Mutating a helical minibinder against a peptidyl-prolyl cis-trans isomerase

The target isomerase sequence, possibly one domain of the protein: MQISKNSAVEFHYTLSEAGEQIESSVNDAPLSYIHGSEGMLPGLEKSLEGKAAGDKFSVTLEPSESYGERVDDLIQRIPLKHLQGDVKVWKPGMTAMVQSNQGRHQVTIVKVGRFNADCDLNHPFAGKTLTFDVEVVSVREATSEEVSHGHVHAEGGCGHSH

The starting 84-residue minibinder: QELSFEEFVDKYAKQFYYYFLFRANREGIPLTKEQRRELLEAFRSVAREFSEVFKNYSKEFIKRYLFFFFRLLLEEYKEVLKNQ

Modelled complex:
């Protein structure tokens, strides 16, 4: 069965940038979505159209088709003492971690002052060309309920556990 | 081509929206069409309110604070979804 509108799709991915692996779903549960329901990255969904279970392919997405373009001027001054990393001296272009009350965030150093650094707060993948290595795990026609809800139902879906 | 202010803010709201959808899927947190529509509308509503309050401010000001605000909203919304 080929992926088309209202297909329920499961797939694995391995994400890389410039040949370097960043993350993968292969050792975890596959991702799932309903095709044509606007529930997946547009560029990735487009590349899955017409694919079938067992298909393996690579797609390289420009920023506009994935995590987005950089926002120039998304720069914040952060005290040097708050920057985390295994370095003695911070320099422009280095990546640092910043702990906030919302969790750890990766920032890119743009400029280093005496007590502060100007840091780029863009998502680390903003403006990057990303490669997805995809394996389609399963394709089926979504149920009318799944199409209505816009997501794949877990095993035992609505109405079968009666 | 230069986007209108509203178009500019909406474009960046969509980028954070799709980022959240992908991460939610990765974490096994399913979102219905209604929940996704509500989430996108929440980002757009914030963008419209922000645009109205700061309509005389520079695009650079808007970018800086809107992206920061969207990140905080994403973290809060993830916590709400985990509790459903």
């Amino acid at each position: 069965m080929q992926i088309s509108k209202n297909s329920a799709v499961e797939f694995h991915y391995t994400l890389s940038e410039a040949g370097e692996q960043i993350e993968s779903s292969v050792n975890d549960a596959p991702l799932s979505y309903i095709h044509g329901s606007e529930g997946m990255l547009p560029g990735l969904e487009k590349s899955l159209e017409g694919k079938a279970a067992g298909d393996k392919f690579s797609v390289t997405l420009e920023p506009s088709e994935s995590y987005g373009e950089r926002v120039d001027d998304l720069i914040q001054r952060i005290p040097l003492k708050h920057l985390q990393g295994d370095v003695k001296v911070w320099k422009p272009g280095m990546t640092a971690m910043v702990q906030s009350n919302q969790g750890r965030h990766q920032v890119t150093i743009v400029k280093v002052g005496r007590f502060n650094a100007d840091c780029d707060l863009n998502h680390p993948f903003a403006g990057k060309t990303l490669t997805f290595d995809v394996e389609v795990v399963s394709v089926r026609e979504a149920t009318s309920e799944e199409v209505s809800h816009g997501h794949v139902h877990a095993e035992g879906g609505c109405g079968h556990s009666h | 081509q230069e986007l209108s202010f509203e178009e500019f803010v909406d474009k960046y709201a969509k980028q954070f929206y799709y980022y959240f959808l992908f991460r939610a899927n990765r974490e096994g947190i399913p979102l219905t069409k209604e929940q996704r529509r509500e989430l996108l509308e929440a980002f757009r509503s914030v963008a419209r309110e922000f645009s109205e309050v700061f309509k005389n401010y520079s695009k650079e000001f808007i970018k800086r604070y809107l992206f920061f605000f969207f990140r905080l909203l994403l973290e809060e919304y993830k916590e709400v979804l985990k509790n459903q």

The site spans a hydrophobic patch, including target Tyr13, Leu31, Leu41, Tyr67 and Phe132, and the loops around it. The binder's first helix lies across this patch, the start of its second meets target residues 147 to 151, and its third faces target Val71, Leu74 and His105. Structures and binding effects here all come from a model, with nothing measured in the laboratory. Each round mutates the best design so far, called the parent.

Round 1 makes K33R, which is predicted to be neutral. At the start of the second helix, both side chains leave the binder hydrogen-bonded to the backbone of target Val147 and His149 and packed against Gly150. Arginine adds a bond to the target Ser148 backbone, to no evident advantage, so lysine stays.

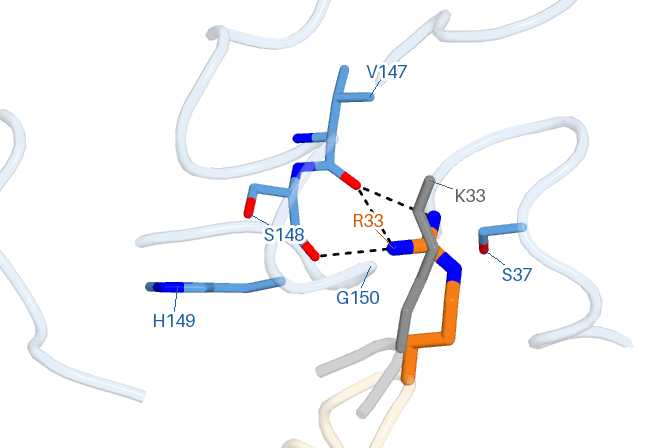
K33R beside target Val147 to Gly150, with the old side chain gray, the new one orange and target residues blue. Dashes in these pictures mark polar contacts in a single prediction; a bond that most other predictions lack is treated as absent in the text.

In round 2, Y18L+F22I+N25W is predicted to be deleterious. In the parent's first helix, Tyr18 rests on target Leu41 and Pro42, Phe22 fills the hydrophobic patch, and Asn25 bonds to the target Ser32 backbone. The variant cannot be placed reliably. Losing aromatic bulk or a polar contact could each be responsible, and the parent is kept.

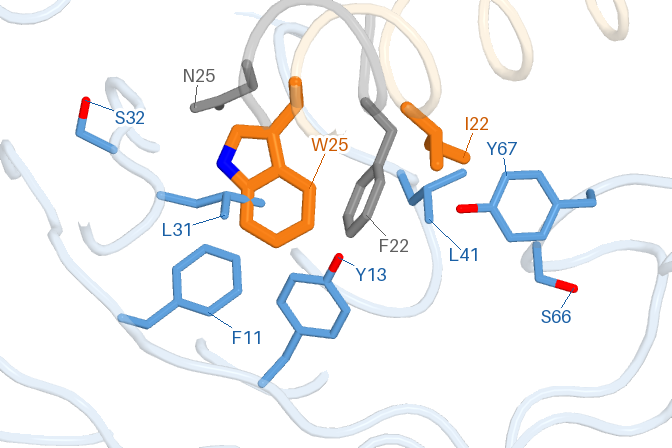
F22I and N25W laid onto the parent's pose, near target Tyr13, Leu31, Ser32 and Tyr67.

R71T, in round 3, is predicted to make little difference. Binder Arg71, on the third helix, leans against target His105. The variant's binding pose is uncertain, so what threonine does there is unknown, and it is not adopted.

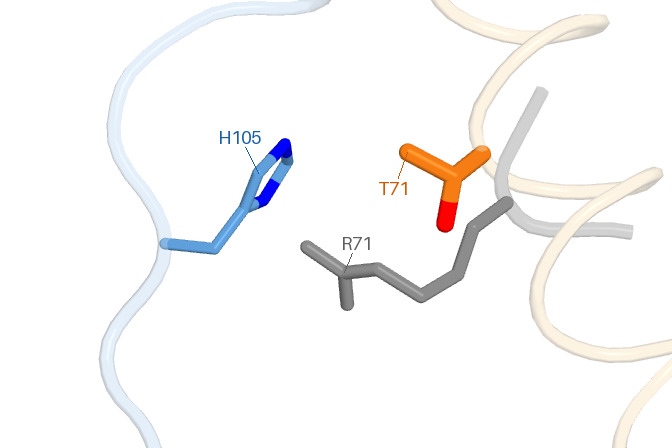
R71T laid onto the parent's pose, with target His105.

Round 4 tries Y18M, and the predicted effect is deleterious. Again there is no dependable pose. A flexible methionine probably covers target Leu41 and Pro42 less well than a flat ring, which would also fit the result with leucine. Binder Tyr18 remains.

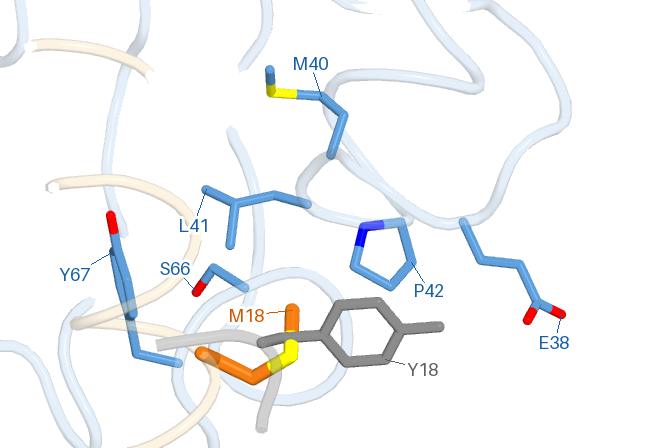
Y18M near target Met40, Leu41, Pro42 and Tyr67.

Round 5 brings L31P, predicted to be beneficial. In the loop between the binder's first two helices, either residue only grazes target Gly150 and His151. Elsewhere, binder Gln15 gains hydrogen bonds to target Asn122 and the His123 backbone, while binder Phe8 replaces Lys63 against target Val71. Proline may stiffen the loop and help seat the helices. This variant becomes the parent.

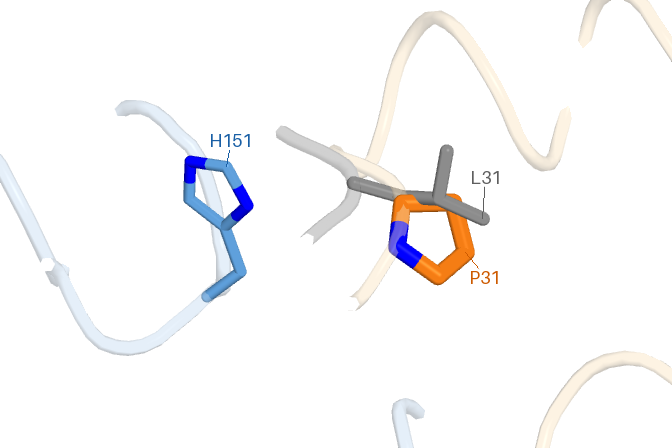
L31P beside target His151.

F16W, in round 6, is predicted to be neutral. On the first helix, Phe16 hardly reaches target Leu121 and His123, whereas the larger tryptophan packs against His123. The extra contact apparently adds little, and phenylalanine is retained.

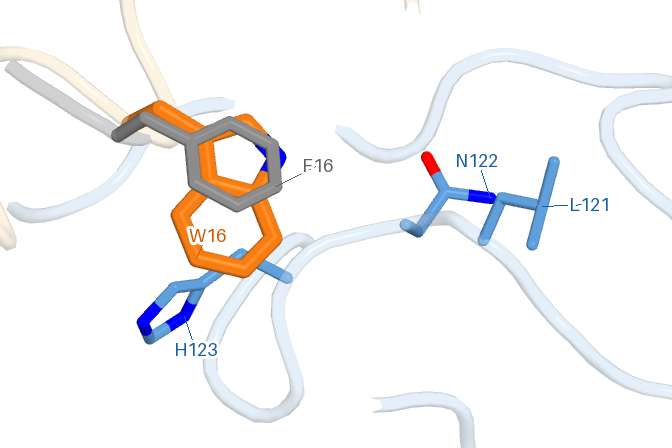
F16W with target Leu121, Asn122 and His123.

For round 7 the mutation is F68I, and the prediction is beneficial. Both residues pack from the third helix onto target His105. Binder Tyr12 gains contact with target Glu69 and Arg70, and binder Glu60 no longer sits near the like-charged target Asp73, though binder Arg64 loses its bond to that residue's backbone. The smaller side chain may let the helix settle differently. Ile68 is carried forward.

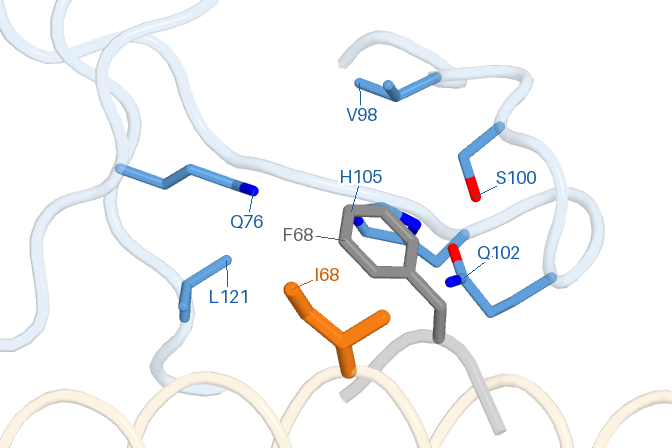
F68I among target Gln76, Gln102, His105 and Leu121.

Round 8 combines Y12F+F22D+K33Q and is predicted to be strongly deleterious. The parent's Tyr12 lies along target Glu69 to Val71, its Phe22 sits in the hydrophobic patch, and its Lys33 holds target Val147 and His149. No reliable pose emerges for the discarded variant. Burying a charged aspartate among nonpolar groups is the likeliest cause, though it is not tested alone.

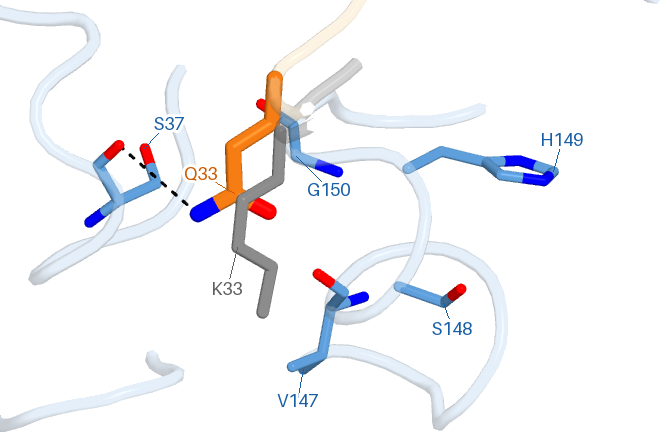
K33Q near target Ser37 and Val147 to Gly150.

In round 9, Q15Y+E60K+R71G is predicted to be beneficial. Binder Gln15 trades its hydrogen bonds, including those to target Asn122 and His123, for tyrosine packing on target Tyr67 and Gly68. Binder Lys60 reaches target Asp73, a sensible charge match. Gly71 gives up the arginine's contacts with target Gln106, Leu121 and Asn122, while binder Tyr19 gains a bond to Gln106. The credit cannot be divided, and all three enter the parent.

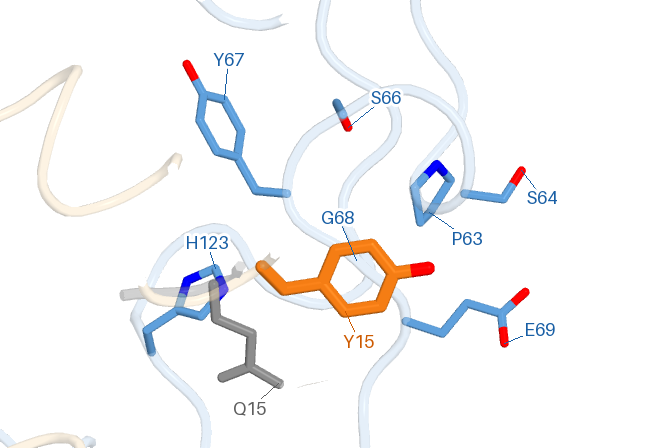
Q15Y beside target Ser64, Tyr67, Gly68 and His123.

Round 10 tests P30L, with a neutral prediction. This binder loop position bonds to target His151 through its backbone, which either residue can do. Binder Tyr17 and Asn25 gain bonds to the target backbone and Arg64 loses one, but the parent stands.

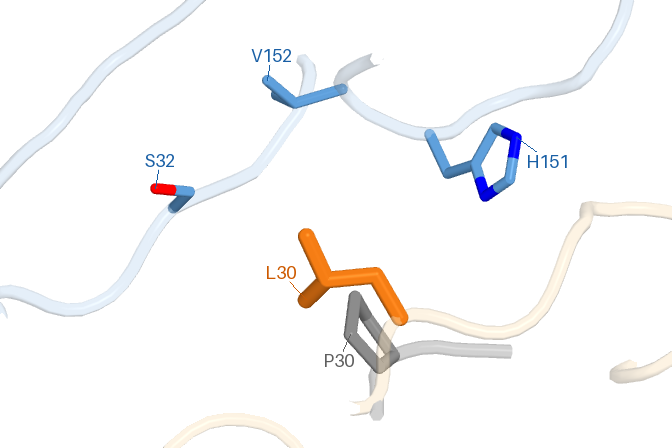
P30L with target Ser32, His151 and Val152.

R44K follows in round 11 and is also predicted to be neutral. Neither residue at this second-helix position has a lasting contact with the target, and the charge is unchanged. Arginine is kept.

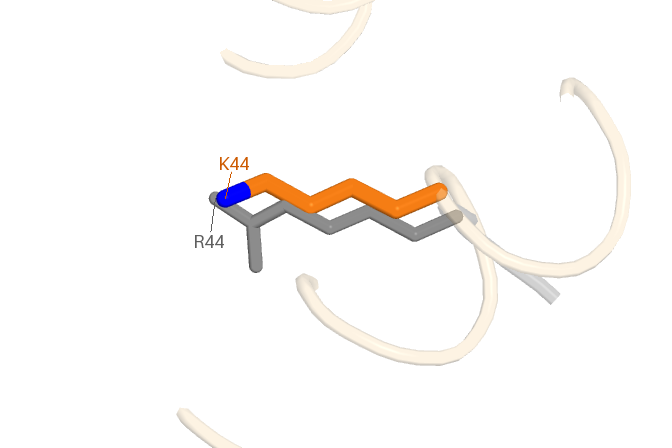
R44K, with no target residue close enough to draw.

Round 12 makes P30L+R64K+F67Y, which is predicted to be beneficial. Binder Leu30 preserves the backbone bond to target His151. On the third helix, Lys64 bonds to the target Asp73 backbone and packs on Leu74, replacing the arginine's contacts with Ile75 and Leu121. Binder Tyr67 still covers target Val71 and Leu74 and adds a bond to the His123 backbone, as a hydroxyl allows. Since P30L alone was neutral, the gain probably involves one or both helix mutations. The trio is adopted.

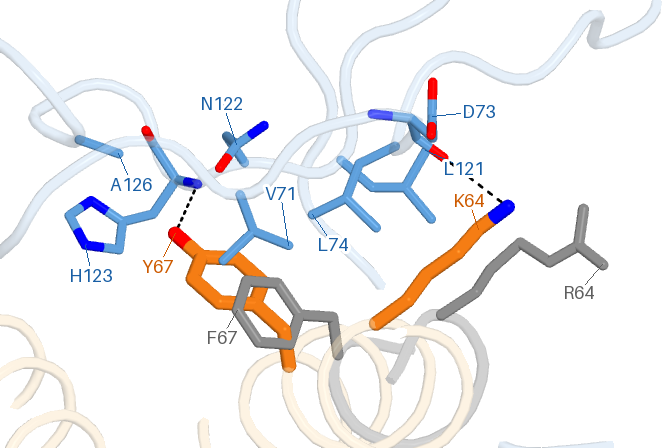
F67Y and R64K near target Val71, Asp73, Leu74 and His123.

For F16M+A24L+I62L, in round 13, the prediction is strongly deleterious. Binder Met16 still touches target His123, and binder positions 24 and 62 make no stable target contact before or after. Binder Phe22 and Arg23, however, lose target Phe125. The mutated residues' own contacts do not explain so large a drop, which may reflect disturbed packing within the binder. The parent is unchanged.

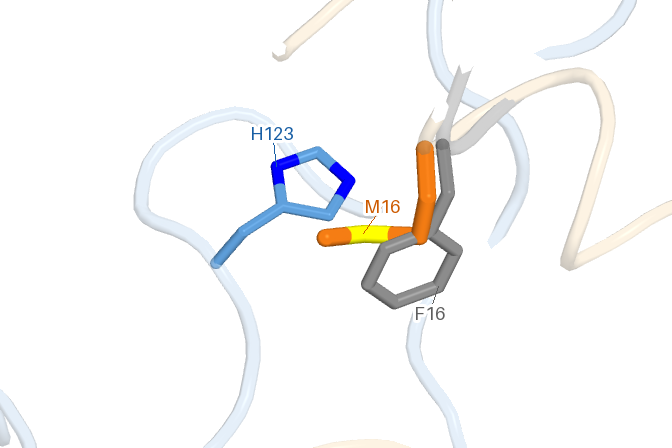
F16M against target His123.

Round 14 alters the third helix with F61E+K63L+L72I, predicted to be deleterious. Binder position 61 stays off the target, Leu63 gains target Val71 as binder Phe8 loses it, and Ile72 keeps the leucine's contacts except target Arg104. Replacing a phenylalanine with a charge may unsettle the binder's fold, but the cause is not isolated. None is kept.

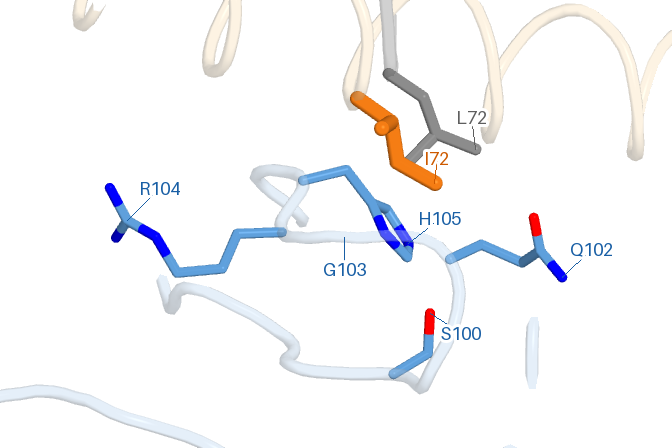
L72I beside target Gln102 to His105.

In round 15, Y19F+L30A+R36M is predicted to be strongly deleterious. Binder Phe19 retains the tyrosine's packing but cannot bond to target Gln106, and Ala30 keeps the backbone bond to target His151. On the second helix, Met36 loses the arginine's bonds to the backbone of target Ser37 and Gly150. These missing polar contacts plausibly account for the drop, and the variant is set aside.

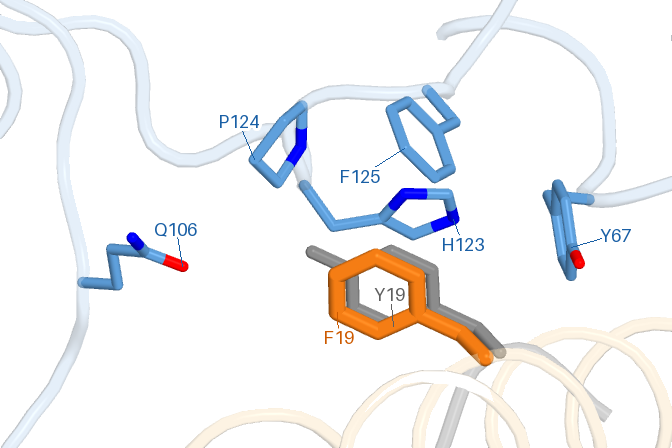
Y19F among target Tyr67, Gln106, His123, Pro124 and Phe125.

Round 16 makes L72I alone, which is predicted to be neutral. Isoleucine packs on target Gln102, Gly103 and His105, missing only Arg104. This points to F61E, K63L or the combination as the trouble in round 14. Leucine stays.

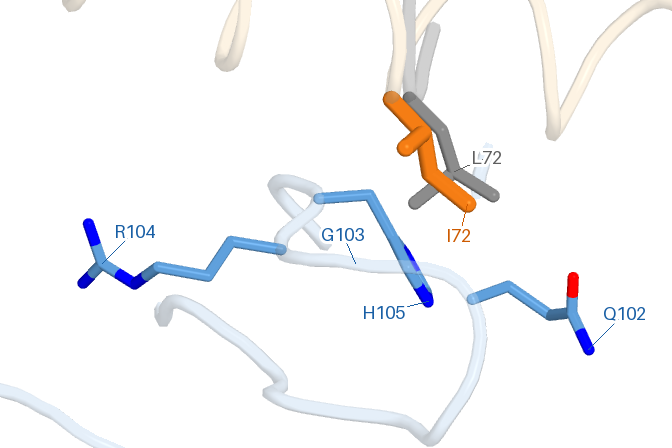
L72I with target Gln102, Gly103, Arg104 and His105.

The best design is the parent from round 12, carrying Q15Y+P30L+L31P+E60K+R64K+F67Y+F68I+R71G. It has a confidently modelled interface and is predicted to be far better than the start.

Its sequence: QELSFEEFVDKYAKYFYYYFLFRANREGILPTKEQRRELLEAFRSVAREFSEVFKNYSKKFIKKYLYIFFGLLLEEYKEVLKNQ

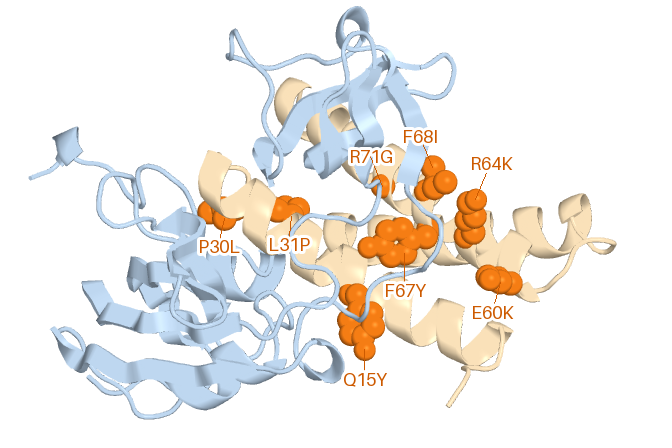
The final complex, with the target pale blue, the binder pale orange and side chains that differ from the start as orange spheres.

Against this target, the predictions favor an aromatic face on the binder's first helix: Tyr18 over target Leu41 and Pro42, Phe22 among target Tyr13, Leu31, Phe125 and Phe132, and Tyr15 and Tyr19 against target Tyr67. Polar groups border this face. Binder Arg23 and Arg26 pair with the target's acidic Glu23, Arg26 also with Asp28, and binder Tyr19 and Arg36 donate hydrogen bonds.

The favored binder also has proline at loop position 31 and a compact hydrophobic residue at 68. Lysines at 60 and 64 facing target Asp73 and a tyrosine at 67 reaching the target His123 backbone fit well, although each arrived with other mutations. Conservative swaps at binder positions 33, 44 and 72 offer little. The predictions argue against losing the ring at 18 and, less directly, against putting a charge at 22, stripping the hydrogen-bonding groups from 19 and 36, or assuming that residues away from the interface are free to change.